The binder, a nanobody, covers a surface of helix, strand and a little loop on a YCII-related domain-containing protein from Flavobacteriaceae.

Target sequence: MFIINFNFVKPIEEVNRFTEDHRNYISEQYNTGKFIIGGPKSPRTGGIVIANCDSKEEVYEILDKDPLIQKEVAEYSIIEFTPVMSTTDLNHYHQ

Starting binder: QVQLVESGGGVVQPGRSLRLSCAASGFTFEDYTLGWYRQAPGKQRELVAYIRAYRGNTRYADSVKGRFTISRDNSKNTMYLQMNSLKPEDTAVYYCARGSQGSIRYPYWGQGTQVTVSS

This is the structural model for those sequences.
Amino acid sequence: MFIINFNFVKPIEEVNRFTEDHRNYISEQYNTGKFIIGGPKSPRTGGIVIANCDSKEEVYEILDKDPLIQKEVAEYSIIEFTPVMSTTDLNHYHQ
Amino acid sequence: QVQLVESGGGVVQPGRSLRLSCAASGFTFEDYTLGWYRQAPGKQRELVAYIRAYRGNTRYADSVKGRFTISRDNSKNTMYLQMNSLKPEDTAVYYCARGSQGSIRYPYWGQGTQVTVSS
């Protein structure tokens, strides 16, 4: 599984120009089951997403199509981890 | 430790081509954004092009669009810059750069290779 850490690199006013397109794109990834849970950071310097993609290459392919990434108003970093504990409704992600 | 070694620089006439190579080691090559920067005499170092991780997107400075092509061969841990239709204003030291996974900001630098375009 993957933690995706988004960080804004432009003023929030410029980022907000693409936020609706970004949310539509991200919603598609939840609908396909590639993204599990996510949201804005507090303070709103970016966002966090937990992803269950088949490979790290798939994560990069998804992120490079994100409107915030394509418009260069955000960057990302990725952490891969092994899920070993969760709430009962997420037990099927355990390794 | 990260190592980036540039090669392929030289002196060429205007309108000619050069291909720069960057051999990389000390990190998982395919996981990182890679790029080329250049520094002309008396100027600040500027981004020329970058290529994102794996089969990632490319981006180019406006001054080189249509003339330069960045590529990567992940099996050889090597990045390339094909420079066509070279102009005197392309004269600079060219640096290979490794950014983060999703950014070219704050890169590790190579030692640089000189490109001189003059008649």

All structures and binding effects here come from computation, not measurement. Numbering runs sequentially along each chain, and residues belong to the binder unless marked as the target's. Each variant is compared with the parent sequence, the best design up to that point.

## Variant 1

Problem: How would D31→V in CDR1 change the interaction with the target?

Solution: It is predicted to weaken it greatly. D31 forms a salt bridge with target K56, and its backbone hydrogen-bonds to target Y60. The variant cannot be placed reliably, perhaps because valine offers the lysine no opposite charge.

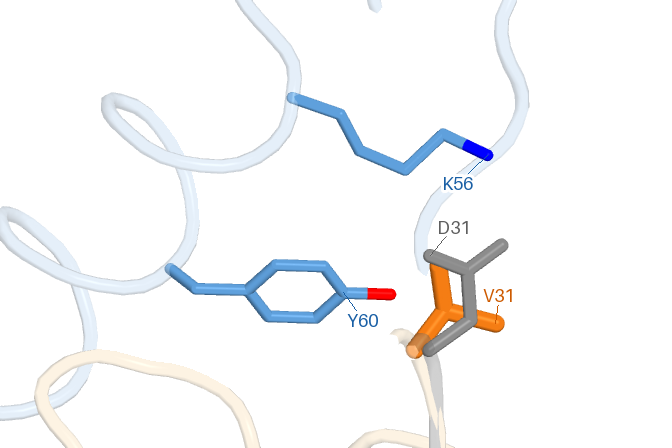
D31→V overlaid on the parent's pose, with the old side chain gray, the new one orange and target K56 and Y60 blue. Throughout, dashed lines are the polar contacts of just the one model drawn; only those that persist from model to model count as bonds in the text.

## Variant 2

Problem: If N57→S went into CDR2, would the complex be more or less stable?

Solution: More stable, as modelled, so the swap is kept. N57 hydrogen-bonds to the backbone of target D64, whereas serine bonds to that residue through both backbone and side chain. The smaller residue may fit more closely, although R52 stops resting against target D64.

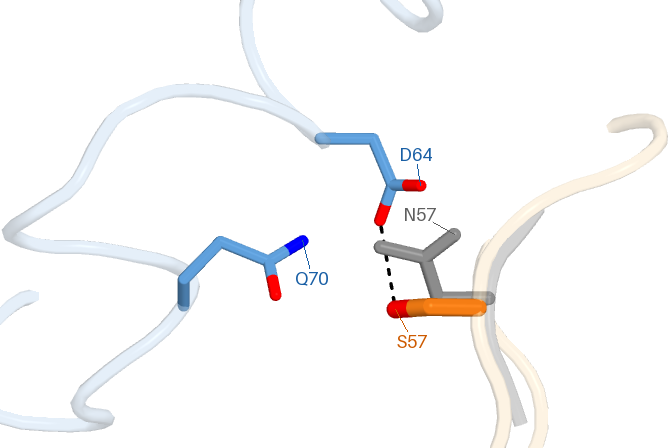
N57→S beside target D64 and Q70.

## Variant 3

Problem: Is binding lost with T33→I and L34→M in CDR1, plus Y54→G in CDR2?

Solution: Yes, predicted binding declines, and the parent sequence stays. Neither CDR1 position makes steady contact. Y54 lies against target E57 and Y60, while glycine only grazes the latter. R55 also loses its salt bridge to target E57, and Q101 its packing against target Y60 and I78. The missing ring is a plausible cause, though it is not tested alone.

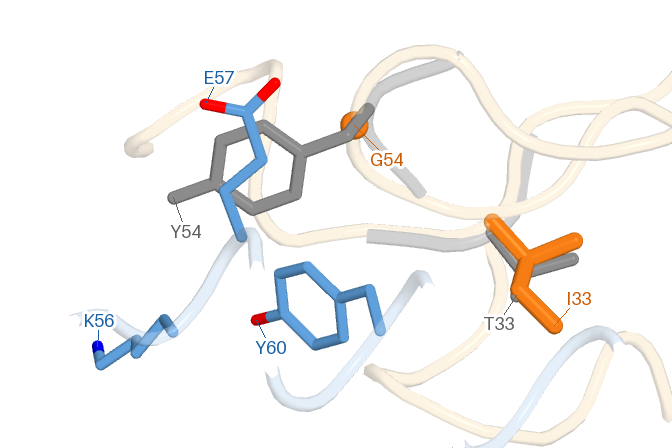
Y54→G and T33→I, with target K56, E57 and Y60.

## Variant 4

Problem: Does Y106→F in CDR3 leave affinity intact?

Solution: No, computed affinity drops, and the swap is set aside. Neither ring steadily touches the target. D31 gains a hydrogen bond to target Y60 and I104 meets target E72, while R105 loses its packing against target E75. These mixed shifts do not explain the drop.

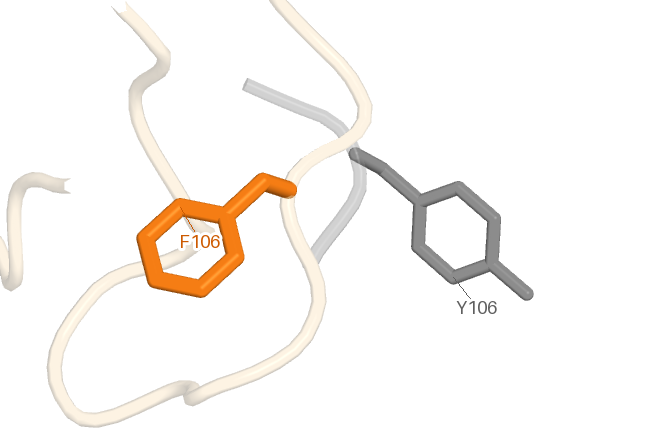
Y106→F, with no target residue near enough to draw.

## Variant 5

Problem: How does R105→Y in CDR3 fare against the parent sequence?

Solution: It is predicted to fare far worse and is dropped. R105 lies against target V9 and E75, forming a salt bridge with the glutamate. With tyrosine, no dependable pose emerges, suggesting that a neutral ring cannot replace the flexible, positive side chain.

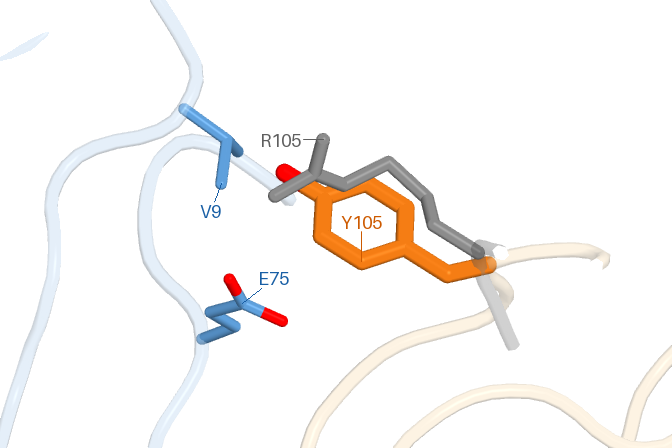
R105→Y near target V9 and E75.

## Variant 6

Problem: Do R59→Q in CDR2 and R105→Q in CDR3 improve affinity?

Solution: No, predicted affinity falls sharply, so neither is kept. R59 hydrogen-bonds to target Q70 and pairs with the charge of target E72; Q59 holds neither. Q105 loses target E75 and only brushes target V9, and Q101 loses packing too. Removing two positive charges from an acidic surface probably hurts, but their shares are unknown.

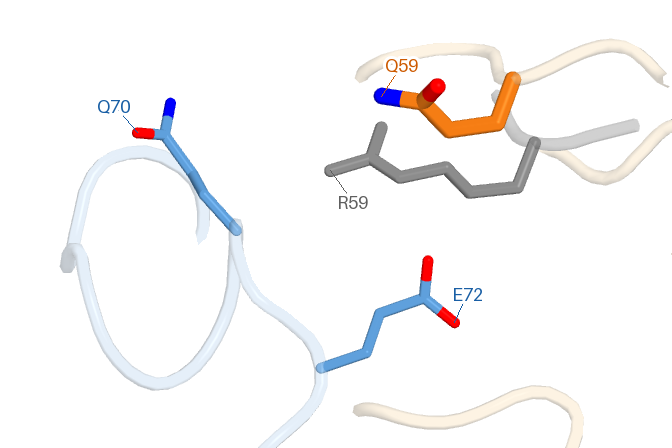
R59→Q beside target Q70 and E72.

## Variant 7

Problem: How would L34→M in CDR1, with S100→G and P107→D in CDR3, change the interaction?

Solution: They are expected to strengthen it, and all three carry forward. None of the new residues makes steady contact, and the old S100 only skims target Y76. I104 gains packing against target E72, while Q101 and R105 lose theirs against target I78 and E75, respectively. CDR3 may settle differently, but the contacts give no clear explanation.

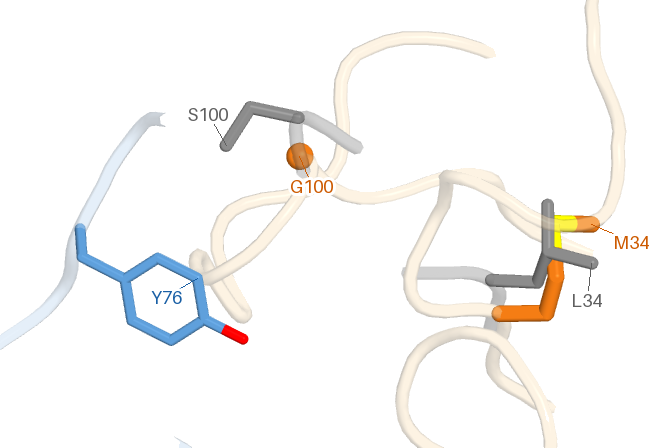
S100→G and L34→M, with target Y76.

## Variant 8

Problem: With Y54→Q and G56→T in CDR2, would the complex be more or less stable?

Solution: Much less stable, as computed, so the parent sequence stands. Glutamine keeps the tyrosine's contacts with target E57 and Y60. Where G56 hardly reaches target D64, threonine hydrogen-bonds to it and presses against target Y60, E61 and D64. However, S57 loses its bonds to target D64, and Y50 its packing against target E72. The added bulk may displace better interactions.

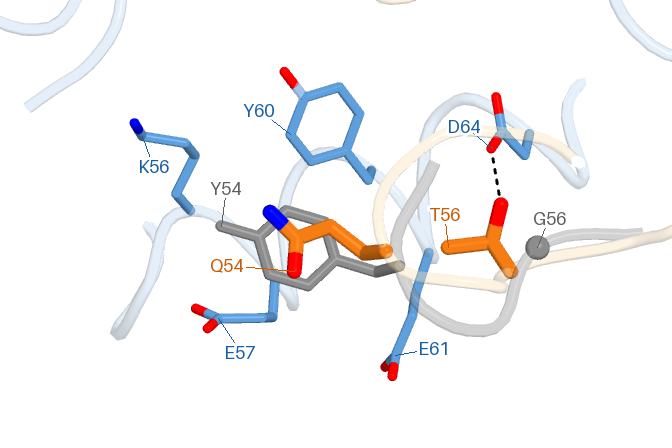
Y54→Q and G56→T, with target K56, E57, Y60, E61 and D64.

## Variant 9

Problem: Is binding lost with Y54→F and G56→A in CDR2, plus G102→N in CDR3?

Solution: Yes, modelled binding declines steeply, and the set is discarded. In the parent sequence, Y54 rests on target E57 and Y60, G56 grazes target D64, and G102 bonds backbone to backbone with target Y76. The variant has no trustworthy pose. Replacing either glycine could crowd the interface, but no single swap can be blamed.

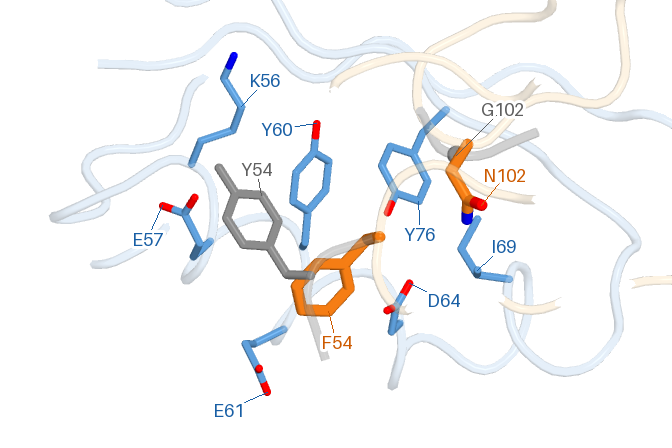
G102→N and Y54→F, with target residues including E57, Y60 and Y76.

## Variant 10

Problem: Do Y54→F in CDR2 and Y106→F in CDR3 leave affinity unchanged?

Solution: No, predicted affinity actually increases, and both join the parent sequence. F54 keeps the packing against target E57 and Y60 and adds target K56, while position 106 still makes no steady contact. Since Y106→F alone hurts in an earlier background, F54 is the likelier contributor, perhaps by fitting the nonpolar stems of those charged side chains.

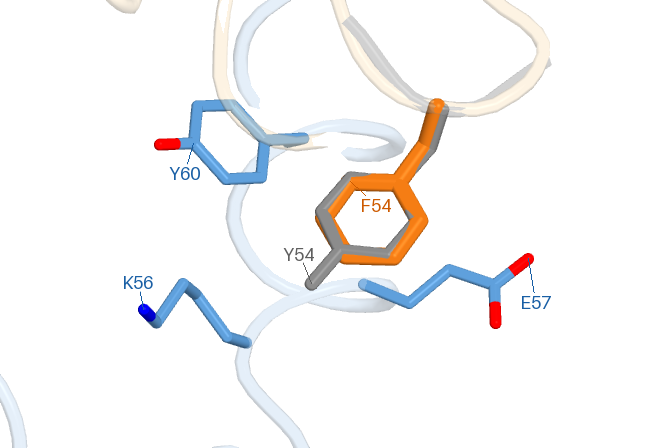
Y54→F beside target K56, E57 and Y60.

## Variant 11

Problem: How does S57→Y in CDR2 compare with the parent sequence?

Solution: It fares about equally in the prediction, so serine stays. Tyrosine trades the hydrogen bonds to target D64 for packing against target Q70. R52 gains packing against target D64 but loses its bond to target I69, and Y50 no longer rests on target E72. The gains and losses may cancel.

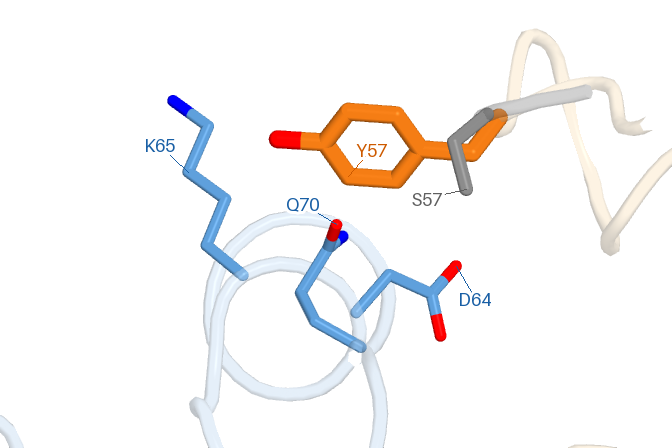
S57→Y with target D64, K65 and Q70.

## Variant 12

Problem: Do R52→K in CDR2 and G102→E in CDR3 improve affinity?

Solution: No, computed affinity drops heavily, and both are rejected. R52 forms a salt bridge with target D64, lies against target I69 and hydrogen-bonds to its backbone. The variant cannot be positioned with confidence. Lysine may fail to reproduce that network, or glutamate may disrupt the backbone bond from G102 to target Y76.

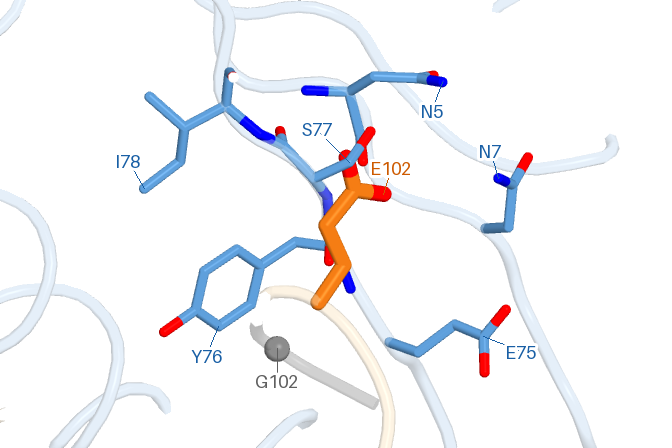
G102→E overlaid on the parent's pose, with target N5, N7 and E75 through I78.

## Variant 13

Problem: How would D31→E in CDR1 change the interaction?

Solution: It likely wouldn't, by the prediction, and aspartate remains. Glutamate preserves the salt bridge to target K56 and the backbone bond to target Y60. It adds packing against the lysine, while Q101 loses hydrogen bonds to target Y60 and I78. Given the valine result, charge seems to matter more than length here.

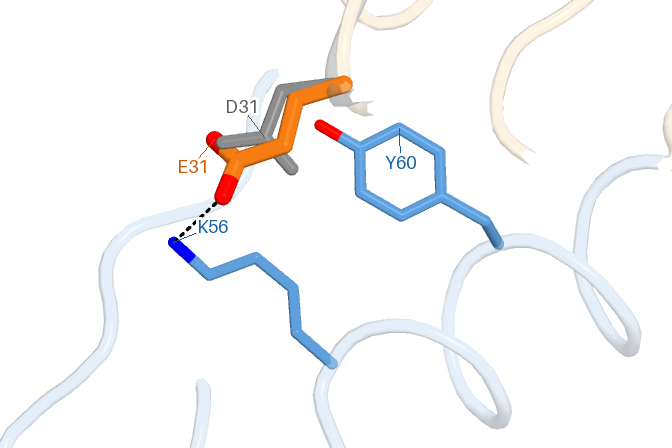
D31→E beside target K56 and Y60.

## Variant 14

Problem: If R52→Y went into CDR2 and I104→F into CDR3, would the complex be more or less stable?

Solution: Far less stable in the model, so neither is adopted. Y52 still touches target I69 but loses the hydrogen bond to it and the salt bridge to target D64. F104 extends the contact with target E72 to target V9 and E75. Extra packing apparently cannot repay the lost polar bonds, though either swap could be responsible.

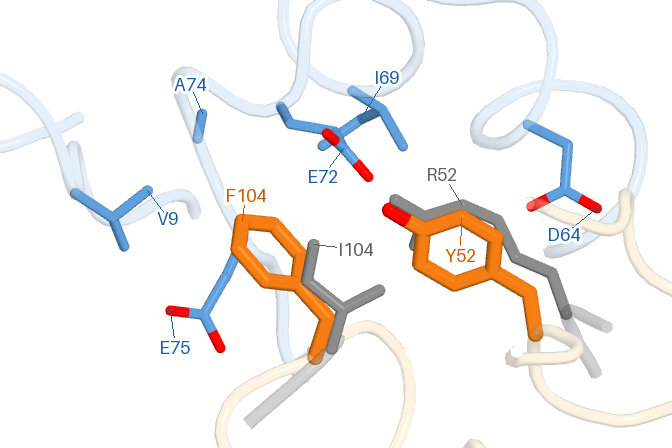
I104→F and R52→Y, with target V9, D64, I69, E72, A74 and E75.

## Variant 15

Problem: Is binding lost with M34→L in CDR1, F54→Y in CDR2 and I104→R in CDR3?

Solution: Yes, expected binding declines, leaving the parent sequence in place. Position 34 still lacks steady contact, Y54 gives up target K56, and R104 replaces packing against target E72 with a salt bridge. That new charge pair does not make the combination favorable, and the individual effects remain unresolved.

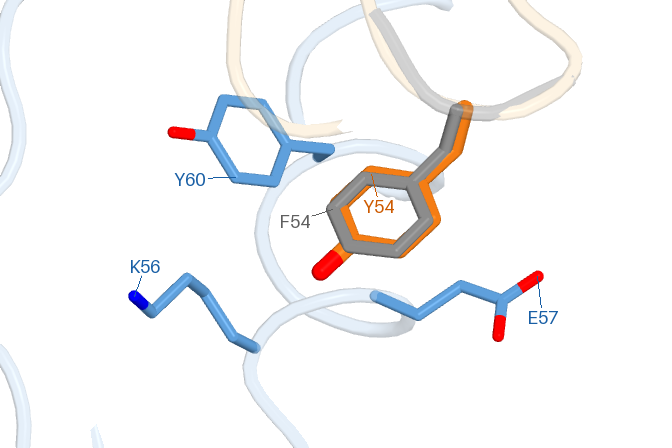
F54→Y beside target K56, E57 and Y60.

## Variant 16

Problem: Do R52→F in CDR2 and R105→K in CDR3 leave affinity intact?

Solution: No, predicted affinity drops greatly, and both arginines stay. Lysine retains the salt bridge to target E75. Phenylalanine lies against target D64 and I69 but makes none of arginine's polar bonds to them, which points to position 52 without isolating it.

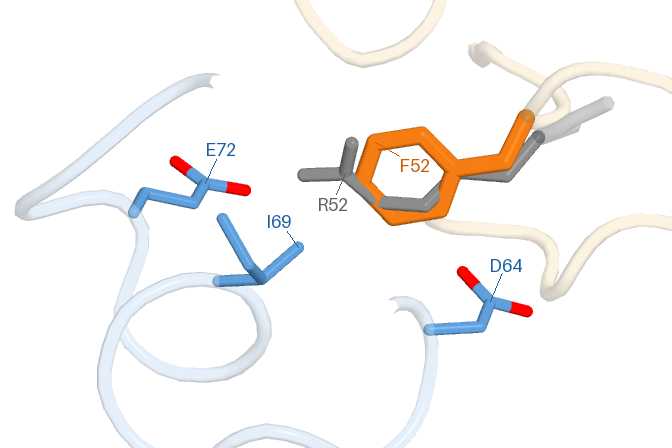
R52→F with target D64, I69 and E72.

## Variant 17

Problem: How does G102→S in CDR3 fare against the parent sequence?

Solution: Far worse, as modelled, so glycine stays. Serine touches target Y76 and hydrogen-bonds to its backbone, but the backbone-to-backbone bond disappears, as does the bond from D31 to target Y60. Even a small side chain may push the loop off the target's strand.

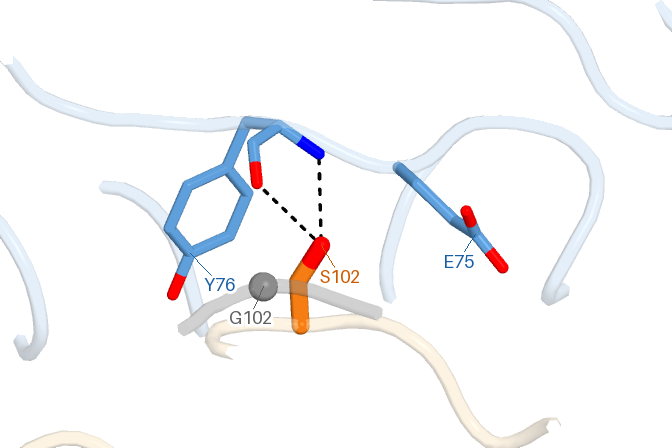
G102→S beside target E75 and Y76.

## Variant 18

Problem: Does G102→T in CDR3 improve affinity?

Solution: No, computed affinity falls steeply, and the swap is not kept. Glycine pairs with the backbone of target Y76, whereas threonine yields no reliable pose. Every replacement tried here belongs to a much poorer variant, suggesting that the position needs glycine's small size or backbone freedom.

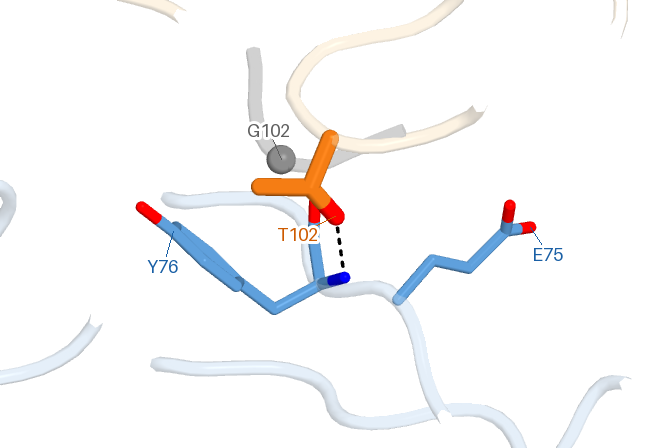
G102→T beside target E75 and Y76.

## What the target wants

The best design is variant 10, predicted to bind far better than the start. It carries L34→M, Y54→F, N57→S, S100→G, Y106→F and P107→D, and its interface is modelled with confidence.

Final binder: QVQLVESGGGVVQPGRSLRLSCAASGFTFEDYTMGWYRQAPGKQRELVAYIRAFRGSTRYADSVKGRFTISRDNSKNTMYLQMNSLKPEDTAVYYCARGGQGSIRFDYWGQGTQVTVSS

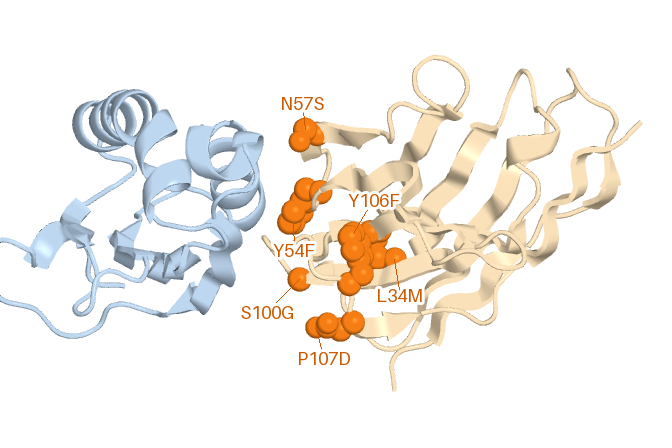
The final complex, with the target pale blue, the binder pale orange and side chains that differ from the start as orange spheres.

The predictions favor charges that complement this largely acidic surface: R52 at target D64, R55 at target E57 and E61, and R105 at target E75. Position 31 suits either aspartate or glutamate, facing target K56.

Along the helical surface, they favor phenylalanine at 54, against target K56, E57 and Y60, and serine at 57, although tyrosine does about as well there. Along the strand, they favor glycine at 102, bonded to target Y76 and flanked by polar Q101 and S103, which hydrogen-bond to target I78 and E75, respectively.

The clearest things to avoid are a side chain at 102, valine at 31 and tyrosine at 105. Replacing R52 or enlarging G56 also looks unfavorable, though that evidence comes only from combined swaps.